# Recognizing an acyl carrier protein with an antibody Fv

The acyl carrier protein of Candidatus Hydrogenedentes is small and rich in carboxylates, with lysines and arginines scattered among them. Charged groups are costly to strip of water, so a binder must supply partners for those it covers while finding enough nonpolar surface to pack against. All structures and binding outcomes described here come from computation, not experiment.

Target sequence: MGTDANIAETIRKIIAERLDRKLEEVVDEARFIDDLGADSLDQTELLMALEEEFNIEIDDDANNIETVGDAIAYIEARREKTA

Starting Fv: VH: EVQLVQSGPELKKPGASVKVSCKASGYGFKFYIINWVRQAPGQGLEWMGWIYAGDGDTTYADDFKGRFVFSLDTSVSTAYLQISSLKAEDTAVYYCERSKSNGNWGQGTLVTVSS VL: DIQVTQSPSSLSASVGDRVTITCITSTDVSSYLNWYQQKPGKVPKLLISGASYLQPGVPSRFSGSGSGTDFTLTISSLQPEDVATYYCLQDYRLPYTFGQGTKVEIK

Predicted complex (target, then binder):
Amino acid sequence: MGTDANIAETIRKIIAERLDRKLEEVVDEARFIDDLGADSLDQTELLMALEEEFNIEIDDDANNIETVGDAIAYIEARREKTA
Amino acid sequence: EVQLVQSGPELKKPGASVKVSCKASGYGFKFYIINWVRQAPGQGLEWMGWIYAGDGDTTYADDFKGRFVFSLDTSVSTAYLQISSLKAEDTAVYYCERSKSNGNWGQGTLVTVSS
Amino acid sequence: DIQVTQSPSSLSASVGDRVTITCITSTDVSSYLNWYQQKPGKVPKLLISGASYLQPGVPSRFSGSGSGTDFTLTISSLQPEDVATYYCLQDYRLPYTFGQGTKVEIK
């Protein structure tokens, strides 16, 4: 219901590092392509990094993630299902 | 802007059914868990369970296994709570809440069950 | 199920007072403890997540602390607009459980 602030912070740091952006640019409404400059290779590498970091299985729905906030929600929901 | 807009108040007789809607906008609906929370008049908050909009997976608290059913219509970004065989003790405000760091709540739906 | 016990059940304090509300969980919930404010007739509002992370737009007089089983919400200087019922919630393990609430009034 609430949030796991440690998970969200970790995800933002991974995104910032992988896309070579400042952490302050990685806000929930930021779009990976339009705002953060990601291409398809960046998206693939980012999904692999998140899969490894959180030990989760990423499915085809992840390809439709457009914003940072939606990516965080996707990861949190998959972890929450095992709570 | 993230919004959860719930359907209007319901007045029902015992034994009837009700379906409360929670229409979401302003975010990627399929990526989030929706929680349902009950508050009987003058009482505290009670977690009922959740539904994941990505695959429809549900979890119910023990007191809500049976007559309470969560569902989705992803084509209109809407979550539903259906309560069957209504009892007087089901009289409460029912909230939907998007699970995430900031939490967003619907405005609540009063369901009144009275003879 | 993880039981969550709030104390006190209610309190009455003067404007400017420091107010402390506690939640104790029956088992270790790490930092997965959230605080909500519900003003009379209004929907609940998240104040603090993850035990101590203040939500955007929440006044800085609110703070949270604790981990494991003992958690505290503090209002450093009570204001008239803080009249509400406050709830904690553990979201560490299913089923998620709310505390019973603490009603805060101005005397």
């Amino acid at each position: 219901m609430g949030t796991d602030a440690n998970i969200a912070e970790t995800i933002r740091k991974i995104i910032a590092e992988r896309l070579d952006r400042k952490l302050e640019e990685v806000v929930d409404e930021a779009r990976f392509i339009d705002d953060l400059g990601a291409d398809s290779l960046d998206q693939t590498e980012l999904l692999m990094a998140l899969e490894e970091e959180f030990n989760i299985e990423i499915d085809d729905d992840a390809n439709n993630i457009e914003t940072v906030g939606d990516a965080i929600a996707y990861i949190e929901a998959r972890r929450e299902k095992t709570a | 802007e993230v919004q959860l807009v719930q359907s209007g108040p319901e007045l029902k007789k015992p034994g009837a059914s009700v379906k409360v809607s929670c229409k979401a906008s302003g975010y990627g609906f399929k990526f989030y868990i929706i929680n349902w929370v009950r508050q009987a008049p003058g009482q505290g908050l009670e977690w009922m369970g959740w539904i994941y909009a990505g695959d429809g997976d549900t979890t119910y608290a023990d007191d809500f296994k049976g007559r309470f059913v969560f569902s989705l219509d992803t084509s209109v970004s809407t979550a539903y709570l259906q309560i069957s065989s209504l009892k007087a003790e089901d009289t409460a405000v029912y909230y939907c809440e998007r699970s995430k760091s900031n939490g967003n709540w619907g405005q609540g739906t009063l369901v009144t069950v009275s003879s | 199920d993880i039981q969550v016990t709030q104390s006190p059940s209610s309190l009455s304090a003067s404007v400017g007072d420091r107010v402390t509300i506690t939640c104790i969980t029956s088992t270790d919930v790490s930092s997965y403890l959230n605080w909500y404010q519900q003003k009379p007739g209004k929907v609940p509002k998240l104040l603090i997540s993850g035990a101590s992370y203040l939500q955007p737009g929440v006044p800085s007089r609110f703070s949270g602390s604790g981990s494991g089983t003992d958690f505290t919400l503090t209002i450093s200087s009570l204001q008239p607009e803080d009249v509400a019922t406050y709830y904690c919630l553990q979201d560490y393990r299913l089923p998620y459980t709310f505390g019973q609430g603490t009603k805060v009034e101005i005397k």

Numbering runs sequentially along each chain. H: and L: mark the binder's heavy and light chains, and unprefixed residues belong to the target. Each mutant is built on and compared with the baseline, the best design so far.

## The heavy-chain loops and the target's amino terminus

H:Y32->S/H:K100->L/L:N34->T is predicted to bind worse than the starting design. In the baseline, H:Y32 hydrogen-bonds to D70 and the G69 backbone and rests on A73, H:K100 pairs with D28, and L:N34 only grazes the target. The mutant has no reliable pose, but serine lacks the ring's reach and leucine cannot form a salt bridge, so either could be responsible.

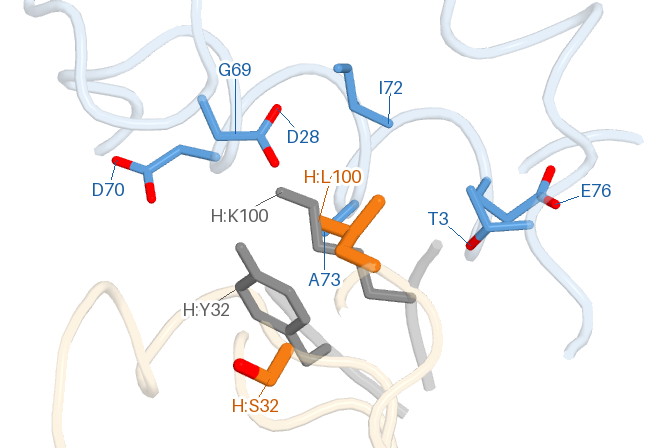
H:K100->L and H:Y32->S near D28, G69, D70 and A73, with old side chains in gray, new ones in orange and target residues in blue. Throughout, dashed lines are the polar contacts of just the one model drawn; the text counts only contacts that most of the models share.

With H:N35->S/H:Y52->F/L:L94->F, predicted affinity falls. H:N35 lies against M1, H:Y52 covers A77 and K81, and L:L94 has no lasting contact. Phenylalanine preserves the ring at H:52, and without a dependable model of the mutant the cause stays open.

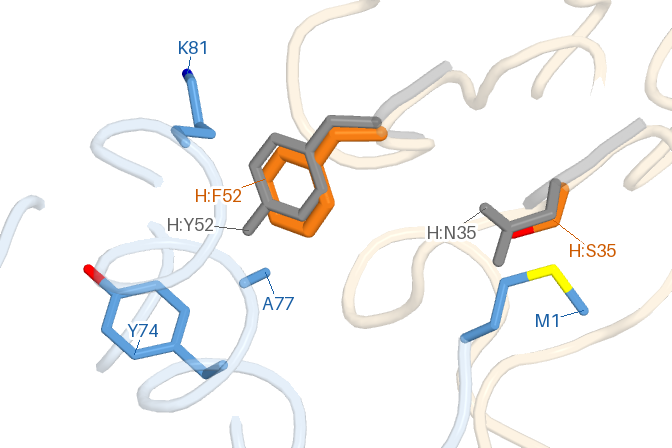
H:Y52->F and H:N35->S, overlaid on the baseline pose, near M1, A77 and K81.

H:Y52->W/H:S99->Q/L:Y32->L is predicted to impair binding. It enlarges the ring over A77 and K81, lengthens a residue that skims M1, and removes the hydroxyl of L:Y32, which hydrogen-bonds to D4. Crowding or the missing bond may matter, though the mutant's placement is uncertain.

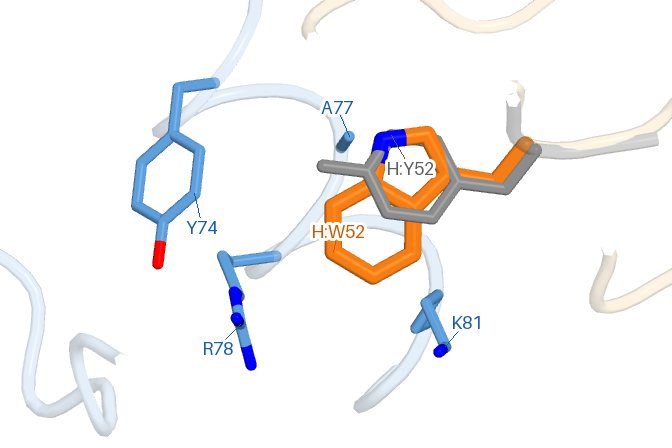
H:Y52->W beside Y74, A77, R78 and K81.

L:S49->T alone weakens the modelled interaction. This framework serine sits against T3, and threonine adds just a methyl group. No clear pose emerges, which may mean that this spot has little room for a branched side chain.

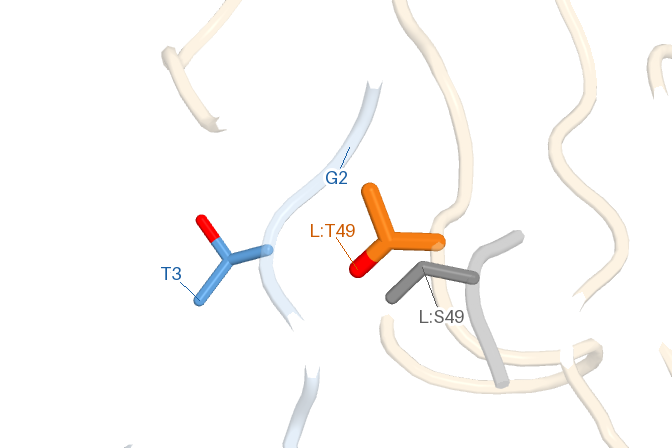
L:S49->T beside G2 and T3.

Predicted affinity also falls with H:G28->R. The CDR-H1 glycine hydrogen-bonds to D70 through its backbone. Arginine might seem suited to an acidic neighborhood, but the mutant finds no settled position, perhaps because the loop needs glycine's flexibility or small size.

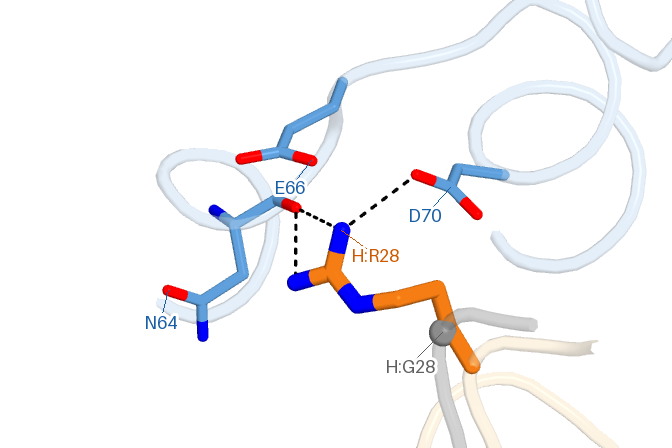
H:G28->R near N64, E66 and D70.

H:F31->L/H:S99->R/L:N34->F/L:D91->Y is predicted to bind worse. H:F31 fits among N64, I65, D70 and Y74, a patch that leucine would probably cover less fully. The other substitutions add bulk near the target's first residues, where L:D91 hydrogen-bonds to the G2 backbone. The resulting complex is too uncertain to separate these effects.

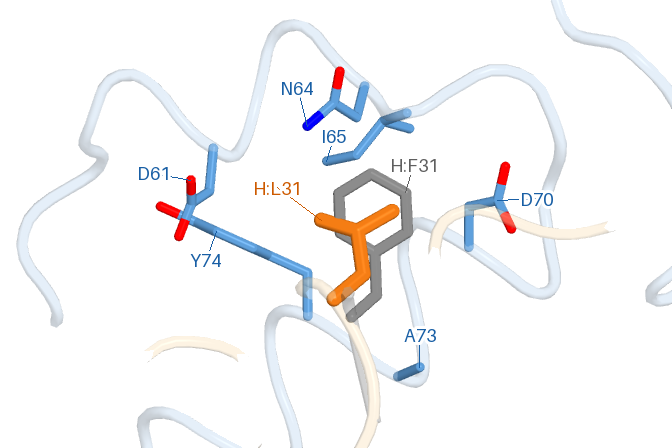
H:F31->L among N64, I65, D70 and Y74.

## CDR-L3 and the target's carboxyl end

With H:A53->P/L:D91->H/L:Y92->D/L:L94->K, the modelled interaction gets much stronger, and this mutant becomes the baseline. L:91 trades its bond to G2 for hydrogen bonds to R79. L:K94 reaches the K81 backbone, where leucine had no steady contact. L:D92 brushes R79 and A83, while H:53 has no regular partner before or after.

Nearby, H:Y52 gains a hydrogen bond to R78, and L:Y32 now packs on R79. The L:Y32 bond to D4 and the H:G28 bond to D70 are lost. The gain plausibly comes from gripping the end of the last helix, whose exposed carbonyls suit a donor such as lysine, but no substitution can be credited alone.

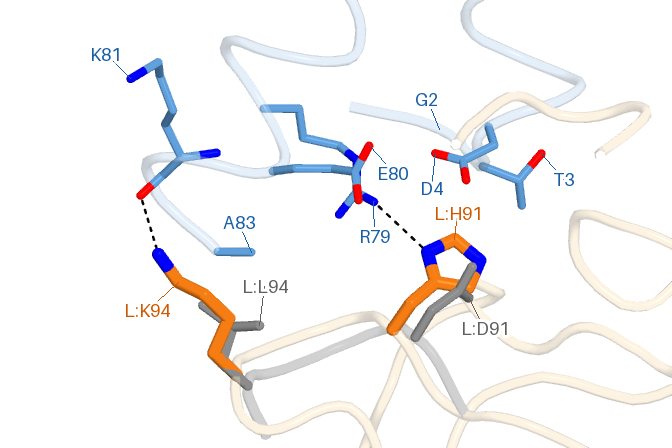
L:D91->H and L:L94->K with G2, R79, E80, K81 and A83.

L:Y32->W/L:D92->N/L:K94->L/L:Y96->F is predicted to bind far worse, and no trustworthy pose results. It changes the ring on R79, neutralizes L:92, and removes both the L:K94 amine and the L:Y96 hydroxyl, which hydrogen-bonds to E80. Losing those donors at the helix end is a likely cost.

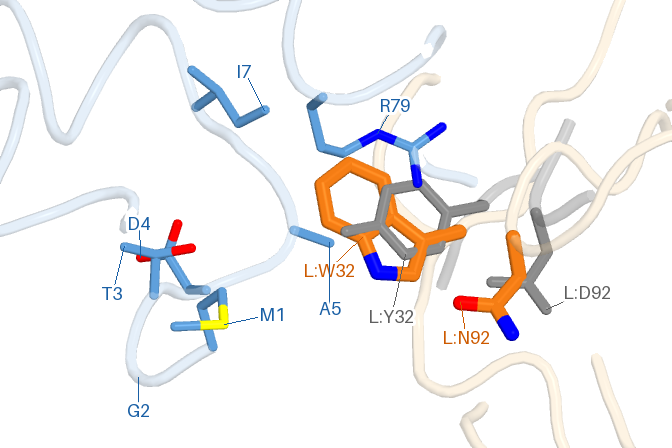
L:Y32->W and L:D92->N near D4, A5, I7 and R79.

Predicted affinity falls steeply for H:K30->Q/H:W50->L/L:Y96->F. In the baseline, H:K30 forms a salt bridge with D61, and H:W50 lies across E80 and K81. The mutant gives up that charge, that broad ring and again the hydroxyl facing E80. Its binding mode is unresolved, and any of these losses could contribute.

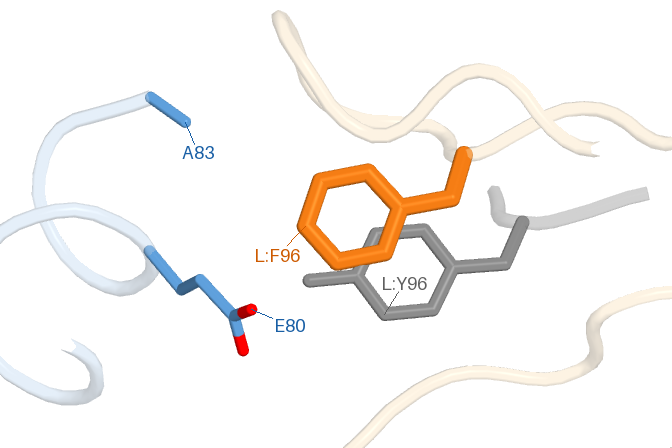
L:Y96->F beside E80 and A83.

## CDR-H3, CDR-L1 and their neighbors

H:G54->D/H:K100->R/L:G50->L is predicted to impair binding, so the baseline stands. Like the lysine, H:R100 pairs with D28 and lies near the positive R12, but it adds a salt bridge to E76 and packing on I72 and A73. L:L50 reaches D4 and A5, which glycine did not.

H:D54 pairs with R78, yet puts a carboxylate close to D59 and D61, where glycine barely made contact. Hydrogen bonds from H:S99 to E80, L:H91 to R79 and L:K94 to K81 are lost. Repulsion and these losses may outweigh the new contacts.

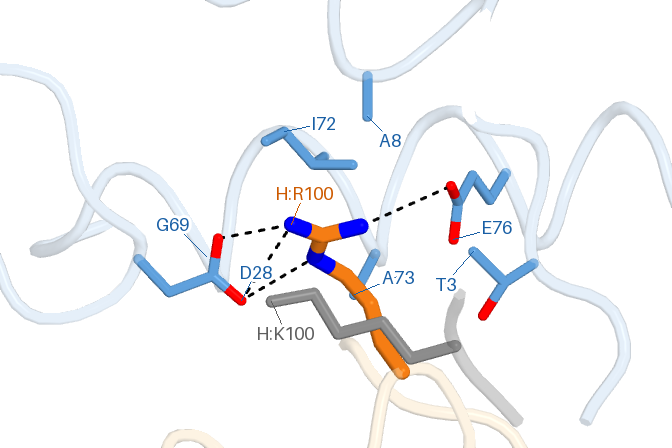
H:K100->R near D28, I72, A73 and E76.

L:Y32->W on its own is predicted to improve binding and is carried forward. Tyrosine packs only on R79, whereas the larger indole spans D4, A5, I7 and R79, joining both ends of the target. L:D92 gains a backbone hydrogen bond to R79, and L:K94 and L:Y96 settle onto A83 and E80, although H:S99 and L:H91 each lose a hydrogen bond. The earlier mutant containing this tryptophan therefore probably suffered from its other substitutions.

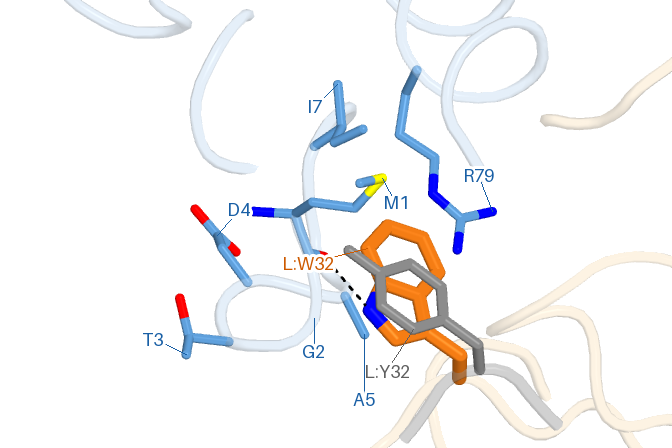
L:Y32->W with D4, A5, I7 and R79.

H:S101->L leaves predicted affinity about the same and is not retained. The CDR-H3 serine scarcely meets E76, while leucine packs on I72, and L:H91 regains a bond to R79. These added contacts bring no evident benefit.

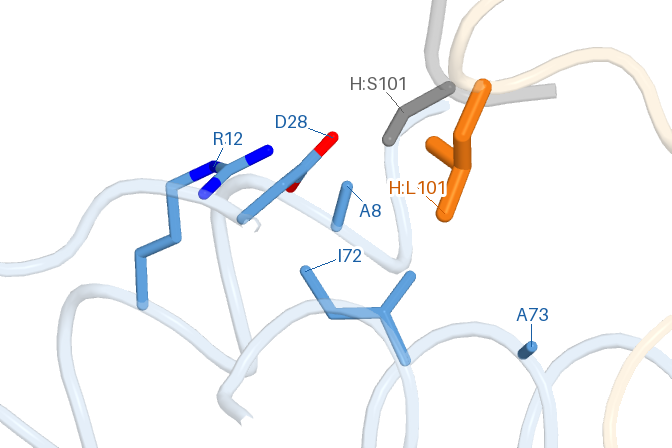
H:S101->L near D28, I72 and A73.

The modelled interaction gets far weaker with H:Y32->K/H:N102->R/L:W32->G. Glycine removes the indole between I7 and R79, lysine replaces the ring on D70 and A73, and arginine replaces a residue that just reaches D28. No convincing pose remains, suggesting that extra positive charge cannot stand in for aromatic packing.

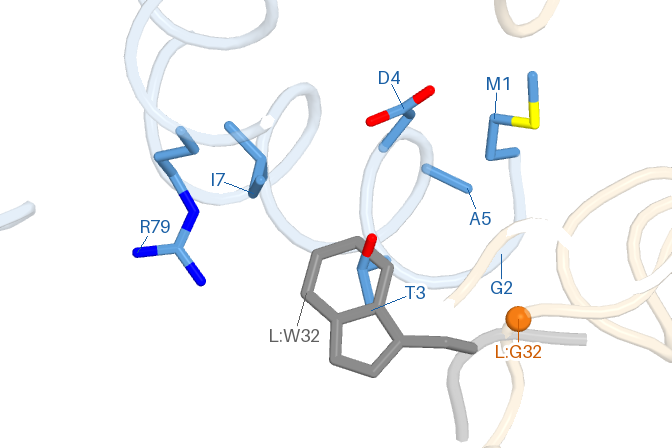
L:W32->G near D4, A5, I7 and R79.

## The flanks around D61 and R79

H:G28->T/H:K30->T/L:S30->N/L:D92->N is predicted to bind much worse. H:T30 loses the salt bridge to D61, L:N92 loses the backbone bond to R79, and H:Y32 no longer packs on D70. H:28 remains marginal, and L:30 gives up a faint contact with T3. The missing salt bridge is a plausible cause, though it is not tested alone.

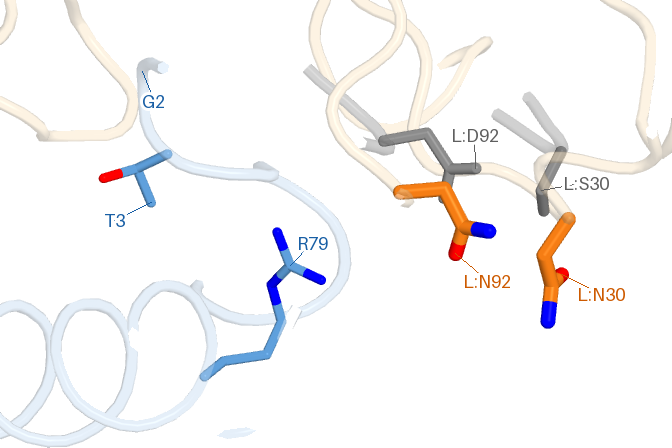
L:D92->N and L:S30->N near G2, T3 and R79.

For H:G28->M/H:Y32->F/L:Y53->F/L:K94->I, predicted affinity falls sharply. Besides adding bulk near D70, it strips the groups by which H:Y32 bonds to G69 and D70, L:Y53 to N6, and L:K94 to the E80 and K81 backbone. The pose is unreliable, but nonpolar replacements would be expected to leave such partners unsatisfied.

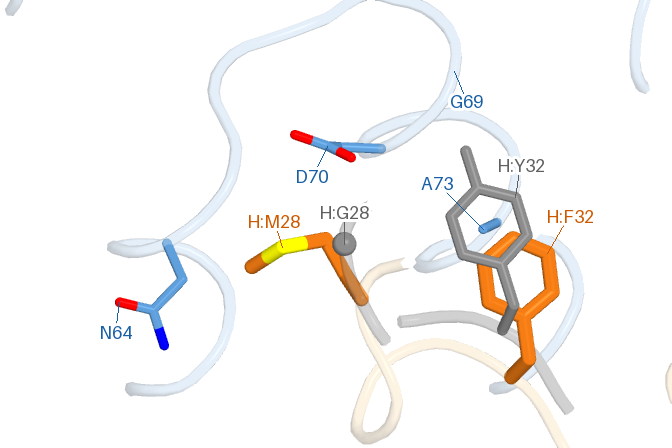
H:Y32->F and H:G28->M near N64, G69, D70 and A73.

L:W32->Y/L:S52->K/L:H91->D/L:D92->H is predicted to impair binding severely. Tyrosine hardly reaches R79, L:91 and L:92 lose their backbone bonds to it, and L:52 stays out of steady contact. The pose shifts, and H:N35, H:V37 and H:E97 pack on M1 as in the starting design. Holding that terminal residue appears to be a poor substitute for holding R79.

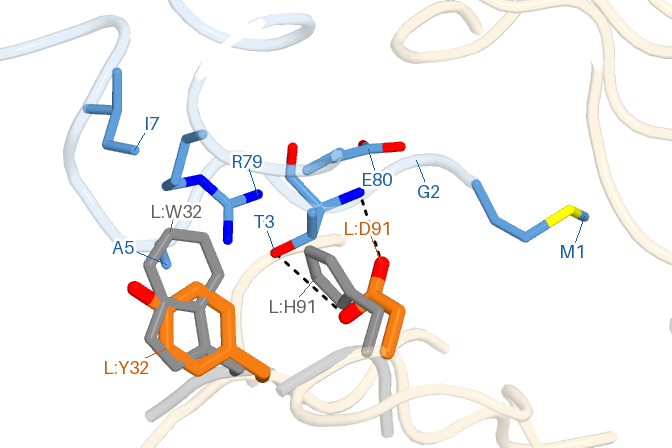
L:W32->Y and L:H91->D near M1, G2, I7 and R79.

A much weaker modelled interaction follows H:F31->H/H:Y52->S/H:D57->G/L:S31->L. The ring against I65 and Y74 becomes more polar, the ring over A77 and K81 disappears, and so does the H:D57 carboxylate that pairs with K81. L:S31 lies only at the edge of A5. With no firm pose, the heavy-chain losses are suspects rather than established causes.

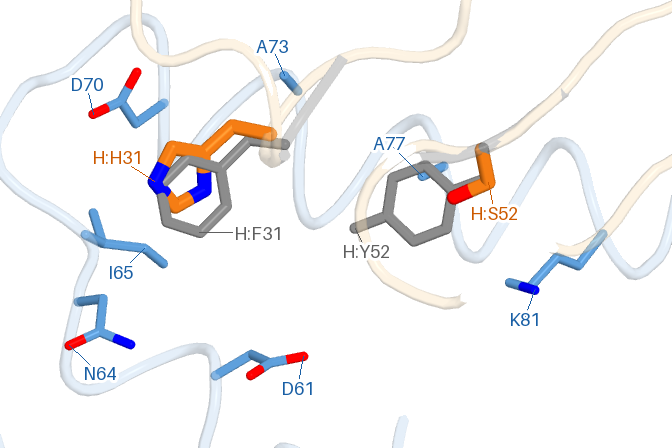
H:F31->H and H:Y52->S, overlaid on the baseline pose, near I65, D70, A77 and K81.

H:K30->R/L:D92->G/L:R93->N is predicted to bind better and becomes the baseline. Arginine keeps the D61 salt bridge and adds packing on D61 and N64, which may explain the gain, although it is not isolated. L:G92 and L:N93 only skim A83. The L:92 bond to R79 and the H:Y32 contacts with D70 disappear, so neither seems essential.

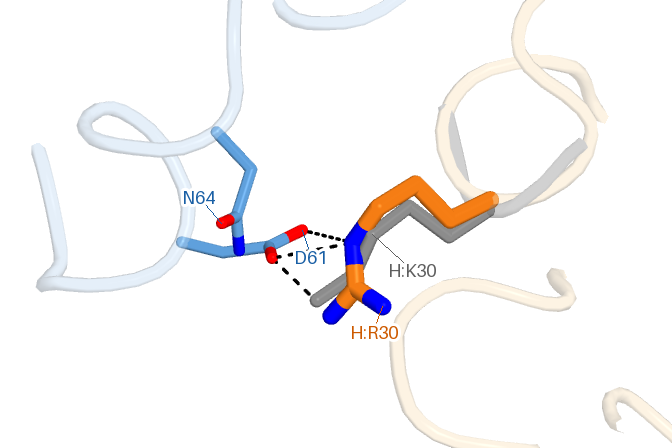
H:K30->R beside D61 and N64.

## The complete interface

This design is the best overall, with a confidently modelled interface and far stronger predicted binding than the start. It carries H:K30->R/H:A53->P/L:Y32->W/L:D91->H/L:Y92->G/L:R93->N/L:L94->K.

Final Fv: VH: EVQLVQSGPELKKPGASVKVSCKASGYGFRFYIINWVRQAPGQGLEWMGWIYPGDGDTTYADDFKGRFVFSLDTSVSTAYLQISSLKAEDTAVYYCERSKSNGNWGQGTLVTVSS VL: DIQVTQSPSSLSASVGDRVTITCITSTDVSSWLNWYQQKPGKVPKLLISGASYLQPGVPSRFSGSGSGTDFTLTISSLQPEDVATYYCLQHGNKPYTFGQGTKVEIK

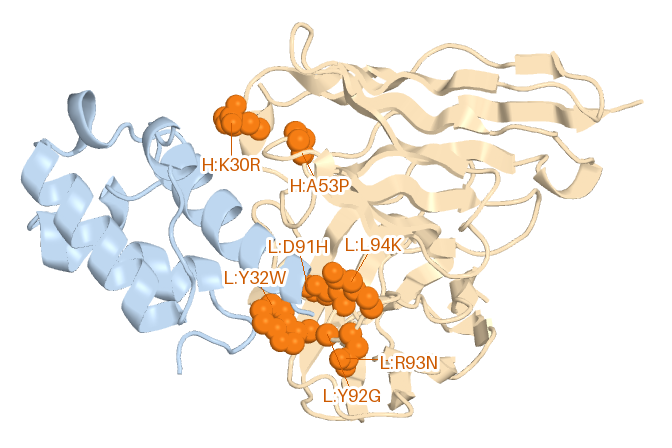
The final complex, with the target in pale blue, the binder in pale orange and side chains that differ from the start as orange spheres.

The predictions favor aromatic rings along the target's helices: H:F31 against I65 and Y74, H:Y32 on G69 and A73, and H:W50 and H:Y52 over the stretch from A77 to K81. Tryptophan at L:32, spanning I7 and R79, has the most direct support, since its benefit appears as a single substitution.

Around these rings, the favored designs match charges locally, with a long cation at H:30 for D61, H:K100 for E80, and aspartates at H:55 and H:57 for K81. They also keep hydrogen-bond donors at L:K94 for the helix-end backbone, L:Y96 for E80 and L:Y53 for N6. Most of this evidence comes from combined substitutions.

The predictions disfavor shrinking the rings, making the donors nonpolar, placing a carboxylate beside D59 and D61, and enlarging H:G28 or L:S49. They give little reason to pursue M1 or to add contacts for their own sake.